Designing a minibinder against a YceI family protein

A methionine sits next to a phenylalanine in a loop of the target, a YceI family protein from Ekhidna sp., and together they offer a greasy handle to a helical binder of 63 residues. All structures and effects on binding described here come from prediction, and none is measured.

Target sequence: MALYIRVVLLLFITNSAYAQLHFHPERSSMKITGTSSLHDWEMTVNEFNVTGVITHTQVQNLKATIKAKSMESGKSIMDDKAYDAVQADDYPEIIFSAKTLQISGNSIVGKGNLVIGGESRVIDLDAVIVKSGTEMQIQGKVPLKMSDFNITPPTAMFGTLKTGDEVVIHYDIFLTK

Starting binder: QHVTEEQRQEFLKEADFILGDLKEETAAVARTGSPKDIRILESVEKWVTIMYGLAEKYNIKVN

The predicted pose of the binder on its target:
């Protein structure tokens, strides 16, 4: 009886152990979009990492880390303005963290902290599981305002070209268990 | 003349960026002939006018 109870407890412990997420950066993508008085703009995030743990009902200890100077638009002047706006020299990483996110059907939902330029804000995350199994594909958008992070939207041409305050982070993330 | 050399150089970089975008939009108009062409050409005219107006205001040569 004692040995059976210990074996059952060990099986419960091993069966309820959470799985580390293995992030696939080469298959994943992240983009930032916004507006301006000239045209809509887009930047690709070329270096980011995702870590966390998954259970049947939760994502735990999620951390997404973006290298600020890996944001690229194809135009060096736009890139430099973005780096200045987020203070990339002083804050080289943009970080999202969430202690617990809930998995409900094909949705991952909850709240986390987004830090840009040293400013932390609680944001809602509402991601979609578009593929699950041995490999997961997770997609979503994070709409935000630069002003909520005390970022003044960049300008050009002595202020006549203005960028919009609202931006959207788009992510498409591939993970394995 | 009330702009610094740094402001002059930044304006010239920004103008070069905008002229590049306008050149691409103009080339797209010539290639496609789409119904959006009027709005694209109006946008090009607007920003060329703004750019040269600012250059004149601040005595900055743009070529």
């Amino acid at each position: 009886m004692a040995l059976y109870i210990r074996v059952v407890l060990l099986l419960f412990i091993t069966n309820s152990a959470y799985a580390q997420l293995h992030f696939h950066p080469e298959r994943s993508s992240m983009k930032i979009t916004g507006t301006s008085s000239l045209h809509d703009w887009e930047m690709t995030v070329n270096e980011f990492n995702v870590t966390g743990v998954i259970t049947h009902t939760q994502v735990q200890n999620l951390k997404a880390t973006i290298k600020a100077k890996s944001m690229e638009s194809g135009k060096s002047i736009m890139d430099d303005k973005a780096y200045d706006a987020v203070q990339a020299d002083d804050y080289p990483e943009i970080i999202f963290s969430a202690k617990t996110l809930q998995i409900s059907g094909n949705s991952i939902v909850g709240k986390g902290n987004l830090v840009i330029g040293g400013e932390s804000r609680v944001i809602d995350l509402d991601a979609v599981i578009v593929k699950s199994g041995t490999e997961m594909q997770i997609q979503g958008k994070v709409p935000l305002k630069m002003s909520d992070f005390n970022i003044t939207p960049p300008t050009a041409m002595f202020g006549t070209l203005k960028t919009g305050d609202e931006v959207v982070i788009h992510y498409d993330i591939f993970l394995t268990k | 003349q009330h702009v610094t050399e740094e402001q002059r150089q930044e304006f010239l970089k920004e103008a070069d960026f905008i002229l590049g975008d306008l050149k691409e939009e103009t080339a797209a108009v010539a290639r496609t002939g789409s119904p959006k062409d009027i709005r694209i050409l109006e946008s090009v005219e607007k920003w060329v006018t703004i750019m040269y107006g600012l250059a004149e205001k601040y005595n900055i040569k743009v070529n």

That pair is Met157 and Phe158, in a loop that also presents Ala156, Thr160 and Leu161. The target's site further includes loop residues Ser37, Leu38, His39 and Lys75, and helical residues Ile77, Met78 and Lys81. The binder faces it with two helices and the loops at its ends. Each design is made from the baseline, the best sequence so far, and compared with it.

1. The first design is p.Asp21Asn/p.Leu54Met. In the binder's first helix, Asp21 hydrogen-bonds to the target's His39 and forms a salt bridge with Lys75; in the second, Leu54 rests on Met157 and Thr160. The design ranks far worse and has no reliable binding mode. Both mutations look conservative, and neither can be blamed separately, so the starting binder remains the baseline.

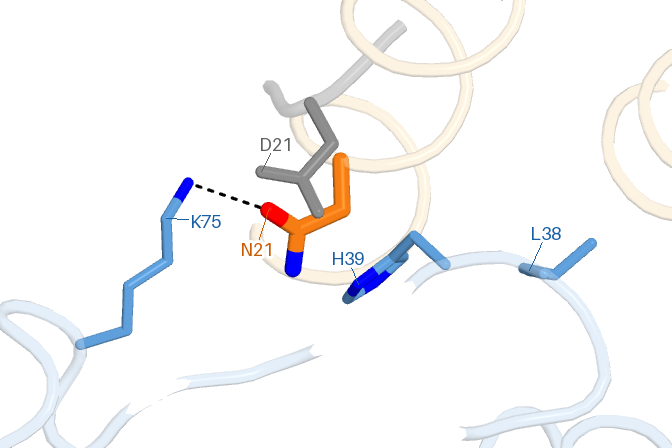
The p.Asp21Asn mutation beside Leu38, His39 and Lys75, with the old side chain gray, the new one orange and target residues blue. These views use one predicted model apiece and draw its polar contacts as dashes; some don't hold up in repeat predictions, and the text doesn't count them.

2. Next, p.Tyr58Gln replaces a second-helix ring that lies against the target's Phe158. The predicted effect is strongly negative, and the binder is no longer placed with confidence. A flexible, polar glutamine is probably a poor substitute for a broad ring covering the phenylalanine.

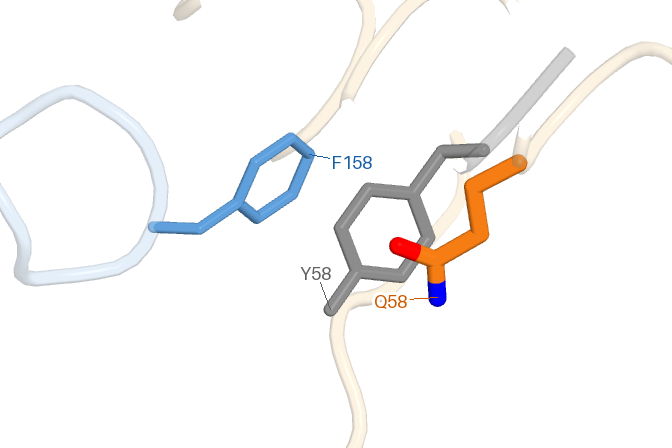
The p.Tyr58Gln variant laid onto the earlier pose, near Phe158.

3. In p.Gln7Leu/p.Glu14Tyr, both mutations fall in the first helix. Gln7 only grazes the target's Phe158, whereas Glu14 lies against Ile77, Lys81 and Ala156, pairs with the charge of Lys81 and hydrogen-bonds to the Met157 backbone. This design ranks worse, and its placement is uncertain. Losing the well-connected carboxylate is a plausible cause, though Leu7 may contribute.

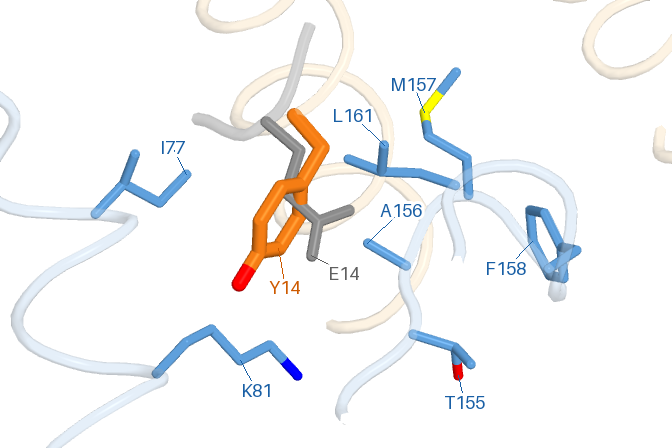
The p.Glu14Tyr mutation among Ile77, Lys81, Ala156 and Met157.

4. With p.Val3Gln/p.Tyr58Phe, two residues that touch the target's Phe158 change, one in the binder's N-terminal loop and one in its second helix. Predicted binding is much weaker, with no convincing pose. Position 58 keeps its ring, so either a polar residue at position 3 or the missing tyrosine hydroxyl could be responsible.

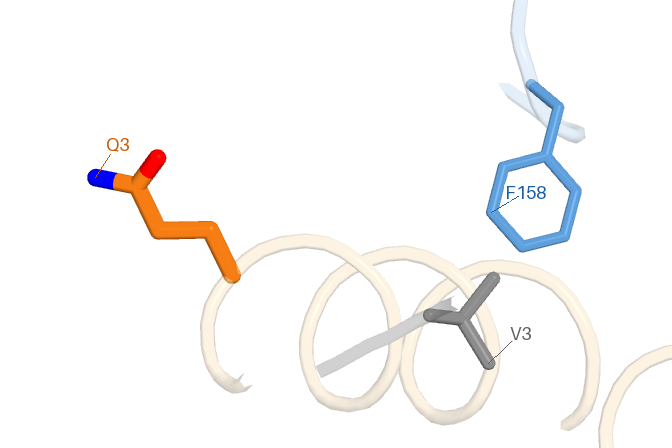
The p.Val3Gln mutation near Phe158, with the variant superimposed on the earlier pose.

5. The mutation p.Ile18Asn alters a first-helix residue that nestles against the target's Met157 and Leu161. It ranks far worse, and no dependable complex emerges. The likely reason is that an amide needs hydrogen-bond partners that these greasy side chains cannot offer; asparagine is also a weaker helix former.

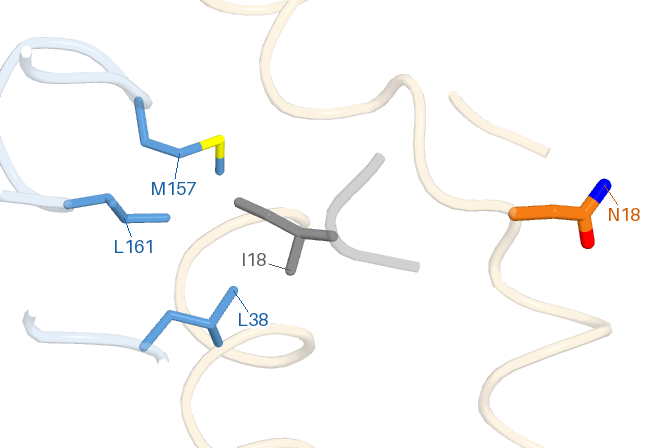
The p.Ile18Asn variant overlaid on the earlier pose, with Leu38, Met157 and Leu161.

6. The design p.Glu10Gln/p.Ile50Val neutralizes a first-helix glutamate paired with the target's Lys81 and shortens a second-helix residue touching Thr160. The ranking is essentially unchanged, and the baseline stays. Gln10 hardly reaches Lys81, Val50 still meets Thr160, and the binder's Ala15 and Ile18 pick up Met157 and Leu38, respectively. The salt bridge seems dispensable, unless the new packing offsets its loss.

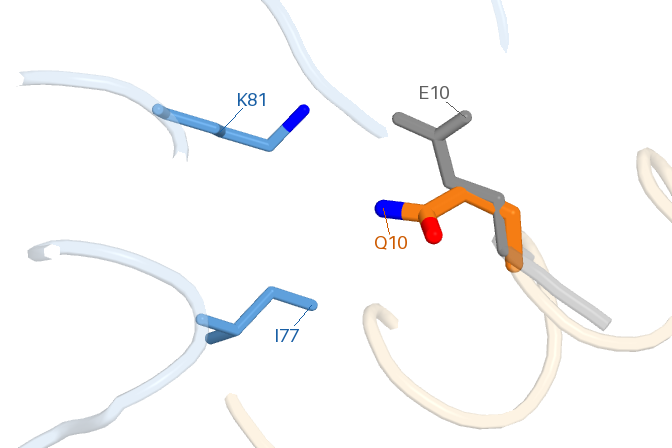
The p.Glu10Gln mutation beside Ile77 and Lys81.

7. In the N-terminal loop, p.Val3Ile enlarges the valine that leans on the target's Phe158. The predicted effect is neutral, and the mutation is not kept. Isoleucine makes the same contact, so the extra carbon apparently adds little.

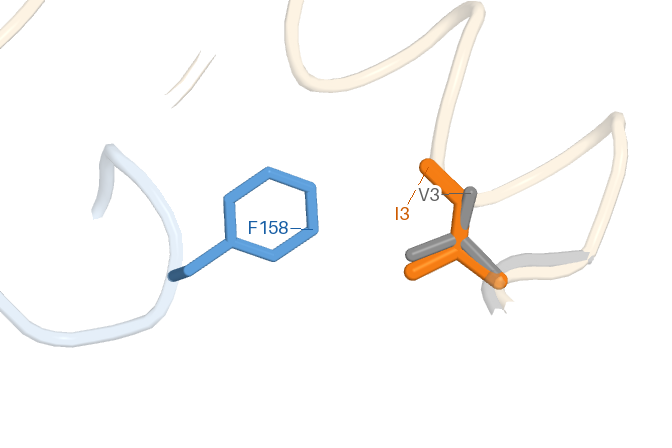
The p.Val3Ile mutation next to Phe158.

8. The pair p.Asp21Glu/p.Thr49Val lengthens the acid that engages the target's His39 and Lys75 and changes a second-helix threonine with no lasting target contact. This design is predicted to bind more tightly and becomes the baseline. Glu21 keeps both polar interactions and also reaches Leu38, while Val49 stays clear of the target. Elsewhere the binder's Ala15 gains Met157, Phe17 gains Met78 and Ile18 gains Leu38. The first helix may be seated more snugly, although this comparison cannot divide the credit between the mutations.

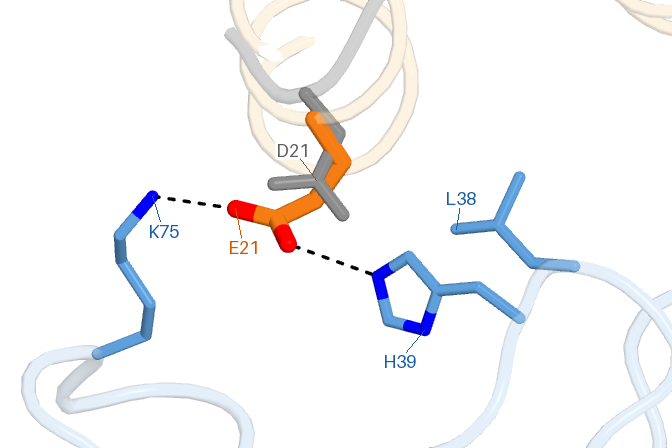
The p.Asp21Glu mutation with Leu38, His39 and Lys75.

9. Both mutations in p.Trp47Arg/p.Met51Gly lie in the second helix. Trp47 spans the target's Ser37, Leu38, Thr160 and Leu161, and Met51 touches Met157. The result ranks far worse and lacks a trustworthy pose. A charge replaces a large ring, and glycine removes a side chain while probably loosening the helix; either might be enough.

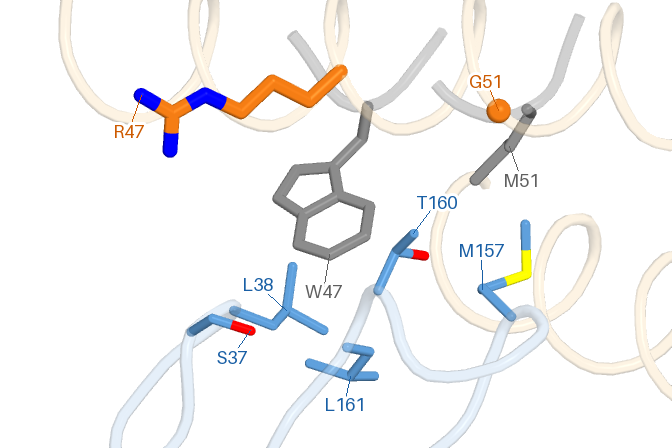
The p.Trp47Arg/p.Met51Gly variant laid onto the earlier pose, facing Ser37, Leu38, Met157, Thr160 and Leu161.

10. The reversion p.Glu21Asp shortens the side chain contacting the target's Leu38, His39 and Lys75, with Val49 left in place. The predicted effect is negative, so Glu21 stays. Aspartate retains the hydrogen bond and salt bridge but misses Leu38, and the binder's Ala15, Phe17 and Ile50 lose Met157, Met78 and Thr160, respectively. This isolates a contribution from position 21 and suggests that its reach and packing matter.

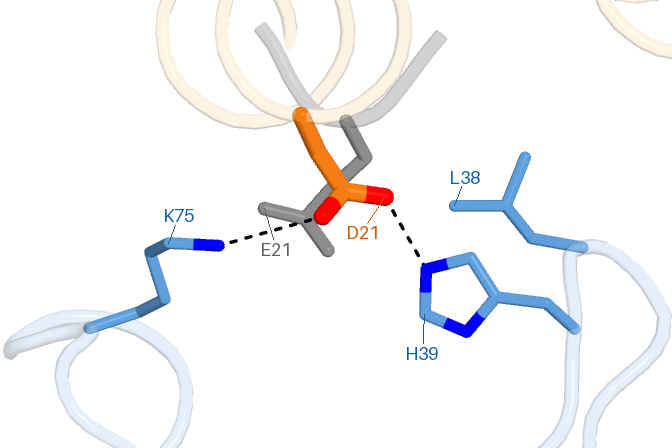
The p.Glu21Asp mutation near Leu38, His39 and Lys75.

11. At the same position, p.Glu21Leu puts a hydrocarbon in place of the glutamate that lies on the target's Leu38 and makes polar contacts with His39 and Lys75. It ranks better and is carried forward. Leu21 packs only against Leu38, and the binder's Ser43 and Trp47 now hydrogen-bond to the backbones of Leu38 and Ser37, respectively. Its Ala15, Ile18 and Leu22 give up contacts with Met157, Leu161 and Leu38. Nonpolar cover for Leu38 and a closer fit to that loop appear to outweigh the lost polar interactions.

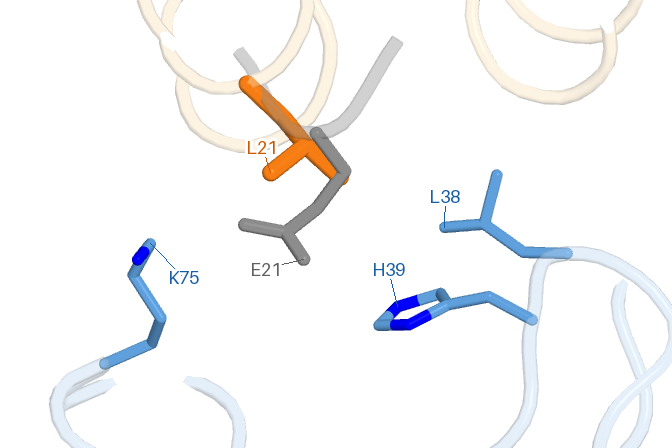
The p.Glu21Leu mutation beside Leu38, His39 and Lys75.

12. The design p.Glu14Trp/p.Ile18His introduces two rings into the first helix, replacing the glutamate that links the target's Lys81 to the Met157 backbone and the isoleucine resting on Met157. It is predicted to bind far more weakly. Trp14 spreads over Ile77, Met78, Lys81, Ala156, Met157 and Leu161 but makes neither polar link. His18 touches Leu38 and Met157, and the binder's Phe17 loses Ile77. Broader contact apparently cannot compensate for the lost carboxylate, a more polar residue at 18, or both.

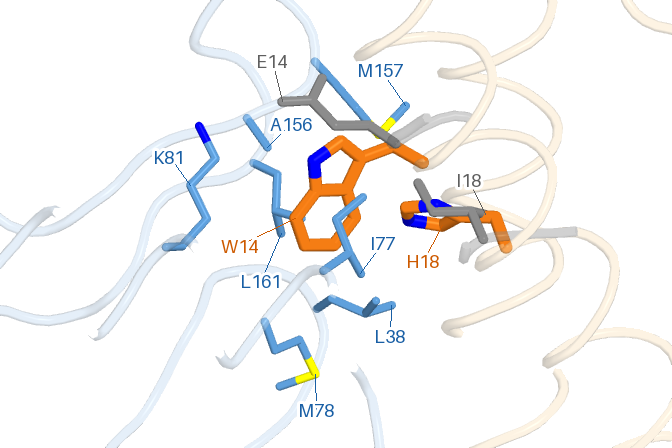
The p.Glu14Trp/p.Ile18His mutations among Leu38, Ile77, Met78, Lys81, Ala156, Met157 and Leu161.

13. In p.Glu24Arg/p.Leu54Tyr, a first-helix glutamate now paired with the target's Lys75 reverses charge, and the leucine on Met157 and Thr160 becomes aromatic. The design ranks about level with the baseline and is not adopted. Arg24 sits near the like charge of Lys75, Tyr54 meets Phe158 and Thr160, and Ile60 in the binder's C-terminal loop loses Phe158. Both positions may be tolerant, or a gain at one may mask a loss at the other.

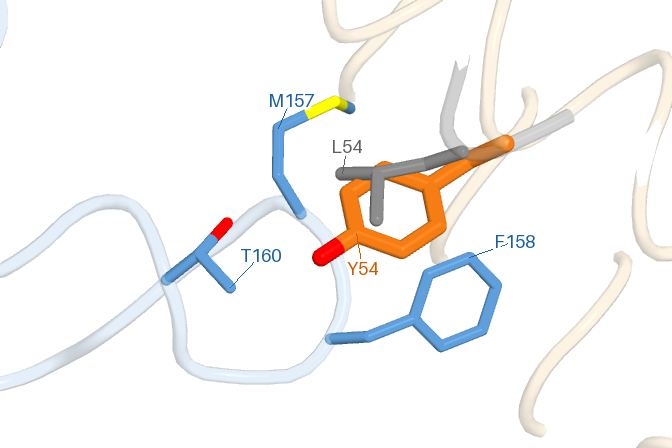
The p.Leu54Tyr mutation with Met157, Phe158 and Thr160.

14. The combination p.Gln7Leu/p.Trp47Arg changes the glutamine that brushes the target's Phe158 and the tryptophan that packs on Ser37, Leu38, Thr160 and Leu161 and bonds to the Ser37 backbone. The predicted effect is strongly negative, leaving no credible binding mode. Arg47 has now fared badly with Met51 both present and absent, which casts suspicion on losing the indole. Leu7 also appears only in poorer designs, however, so it is not cleared.

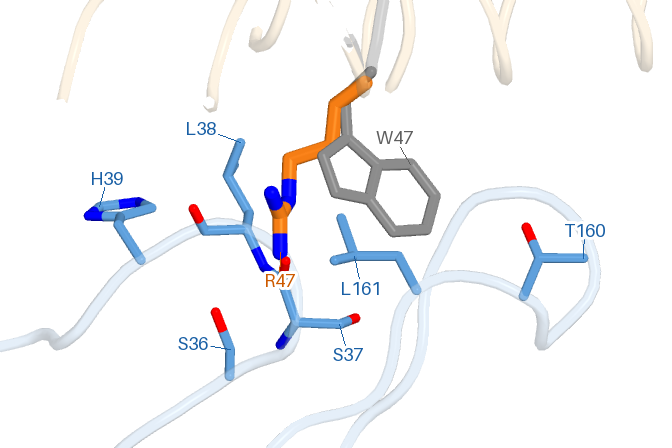
The p.Trp47Arg mutation, with the variant superimposed on the earlier pose, near Ser37, Leu38, Thr160 and Leu161.

15. With p.Val3Ile/p.Glu14Gly, the valine on the target's Phe158 grows, and the side chain bridging Lys81 and the Met157 backbone is removed. This design ranks worse. Ile3 only skims Phe158, and Gly14 scarcely meets Ala156 and Met157. The binder's Phe17, Ile18 and Leu21 gain Lys81, Leu161 and Met78, respectively, but Phe17 leaves Lys75, and the salt bridges of Glu10 and Glu24 disappear. Since Ile3 alone was neutral on an earlier baseline, glycine is the likelier cause, perhaps by letting the helix shift.

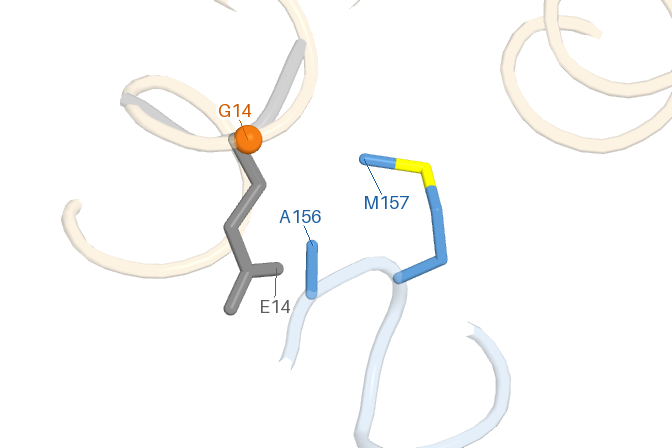
The p.Glu14Gly mutation near Ala156 and Met157, with the old binder laid onto the new pose.

16. The design p.Phe11Thr/p.Met51Phe takes out a first-helix ring covering the target's Met157 and Phe158 and adds one where Met51 meets Met157. Binding is predicted to be much weaker. Thr11 touches only Phe158, while Phe51 keeps Met157. The binder's Ala15 gains Met157, and its Leu21 and Asp37 reach His39, but Val3 loses Phe158, Glu10 its salt bridge and Glu14 its packing on Ile77. A gap at 11 or crowding at 51 could each disturb the fit.

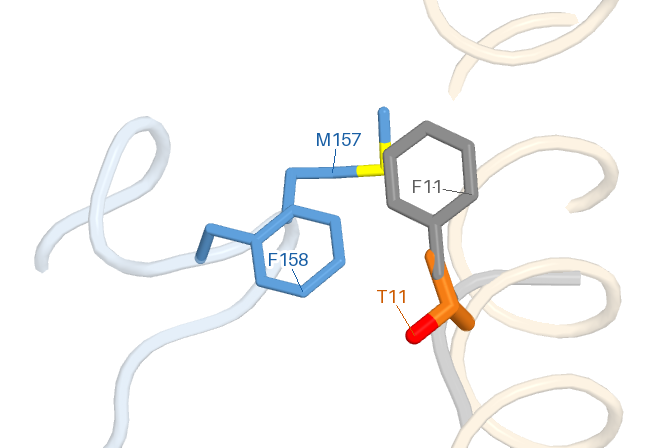
The p.Phe11Thr mutation beside Met157 and Phe158.

17. In p.Glu14Leu/p.Met51Tyr, leucine replaces the acid that engages the target's Lys81 and Met157 backbone, and tyrosine replaces the methionine on Met157. It ranks far worse. Leu14 packs against Ile77 and Met157 without the polar links, and Tyr51 still touches Met157. The binder's Glu10 gains Ile77, while Phe17 trades Met78 for Leu38 and His39. This fits a need for a carboxylate at 14, though a ring at 51 may also be costly.

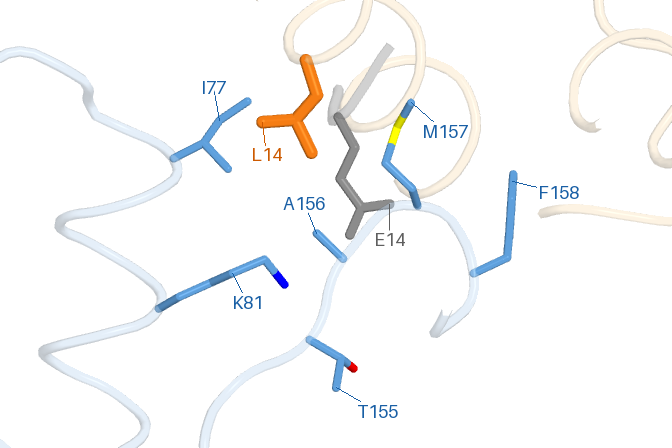
The p.Glu14Leu mutation among Ile77, Lys81, Ala156 and Met157.

18. The mutations p.Glu42Gln/p.Val62Ile lie in the second helix and the C-terminal loop, where neither original residue has a persistent target contact. The predicted effect is positive, and this becomes the baseline. The new side chains also stay off the target, but the binder's Phe17 gains Leu38 and Leu54 gains Phe158. Any effect is presumably indirect; the contacts do not reveal how it arises or which mutation is responsible.

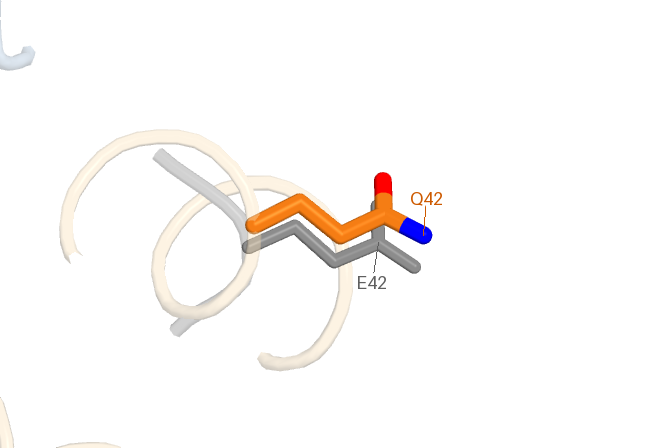
The p.Glu42Gln mutation, with no target residue close enough to be drawn.

19. The design p.Leu21Asp/p.Gln42Arg restores aspartate where leucine rests on the target's Leu38 and puts a positive charge at noncontacting position 42. It is predicted to bind far more weakly. Asp21 regains the His39 hydrogen bond and Lys75 salt bridge but does not pack on Leu38, and Arg42 makes no steady contact. The binder's Phe17 loses Leu38 and Met78, and Glu24 loses Lys75. This agrees with aspartate's earlier showing, although Arg42 may share the blame.

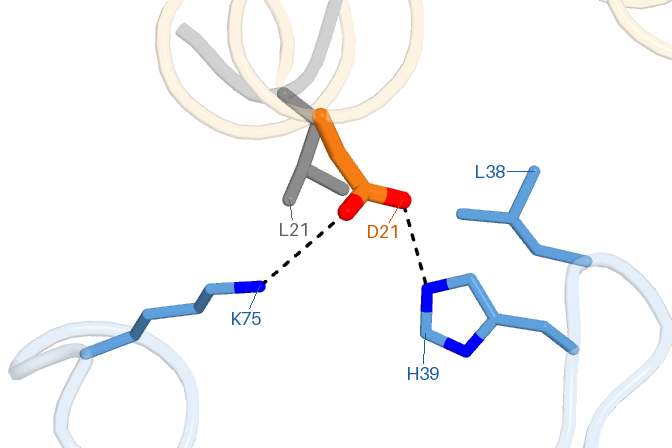
The p.Leu21Asp mutation near Leu38, His39 and Lys75.

The best design overall is that of paragraph 18, which differs from the start by p.Asp21Leu/p.Glu42Gln/p.Thr49Val/p.Val62Ile. It ranks far better than the starting binder, and its interface is predicted with confidence.

Final binder: QHVTEEQRQEFLKEADFILGLLKEETAAVARTGSPKDIRILQSVEKWVVIMYGLAEKYNIKIN

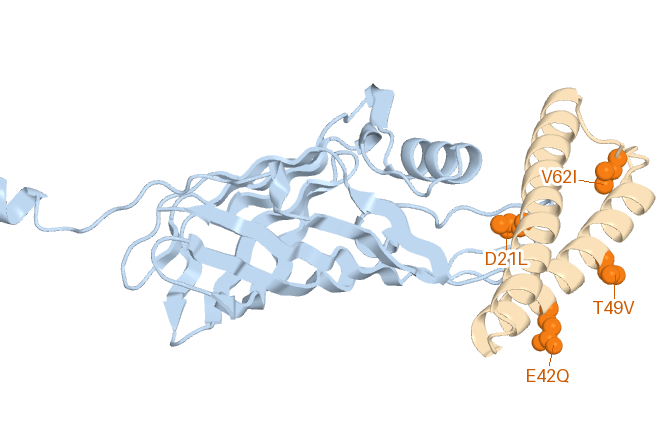
The whole final complex, with the target pale blue, the binder pale orange and side chains that differ from the start as orange spheres.

The predictions favor a hydrophobic cradle for the target's Met157 and Phe158. The binder's Phe11 and Leu54 touch both, Ile18 and Met51 cover the methionine, and Val3, Tyr58 and Ile60 surround the phenylalanine. The clearest things to avoid are the amides tried at 18 and 58, each very damaging alone. Keeping Phe11 and Met51 also looks prudent, though they were changed only in pairs.

Around the target's Leu38, the predictions favor nonpolar packing from Phe17, Leu21, Val44 and Trp47, with Ser43 and Trp47 hydrogen-bonding to the loop's backbone. At 21, leucine ranks above glutamate and glutamate above aspartate, despite the acids' polar contacts. At 47 the evidence, again from paired mutations, favors tryptophan over arginine.

The charge that seems most worth keeping is the binder's Glu14, which ties the target's Lys81 to the Met157 backbone: every design replacing it ranks worse, although each carries a second mutation. The salt bridges from Glu10 and Glu24 look more negotiable, and Gln42, Val49 and Ile62 accompany predicted gains without any steady contact with the target.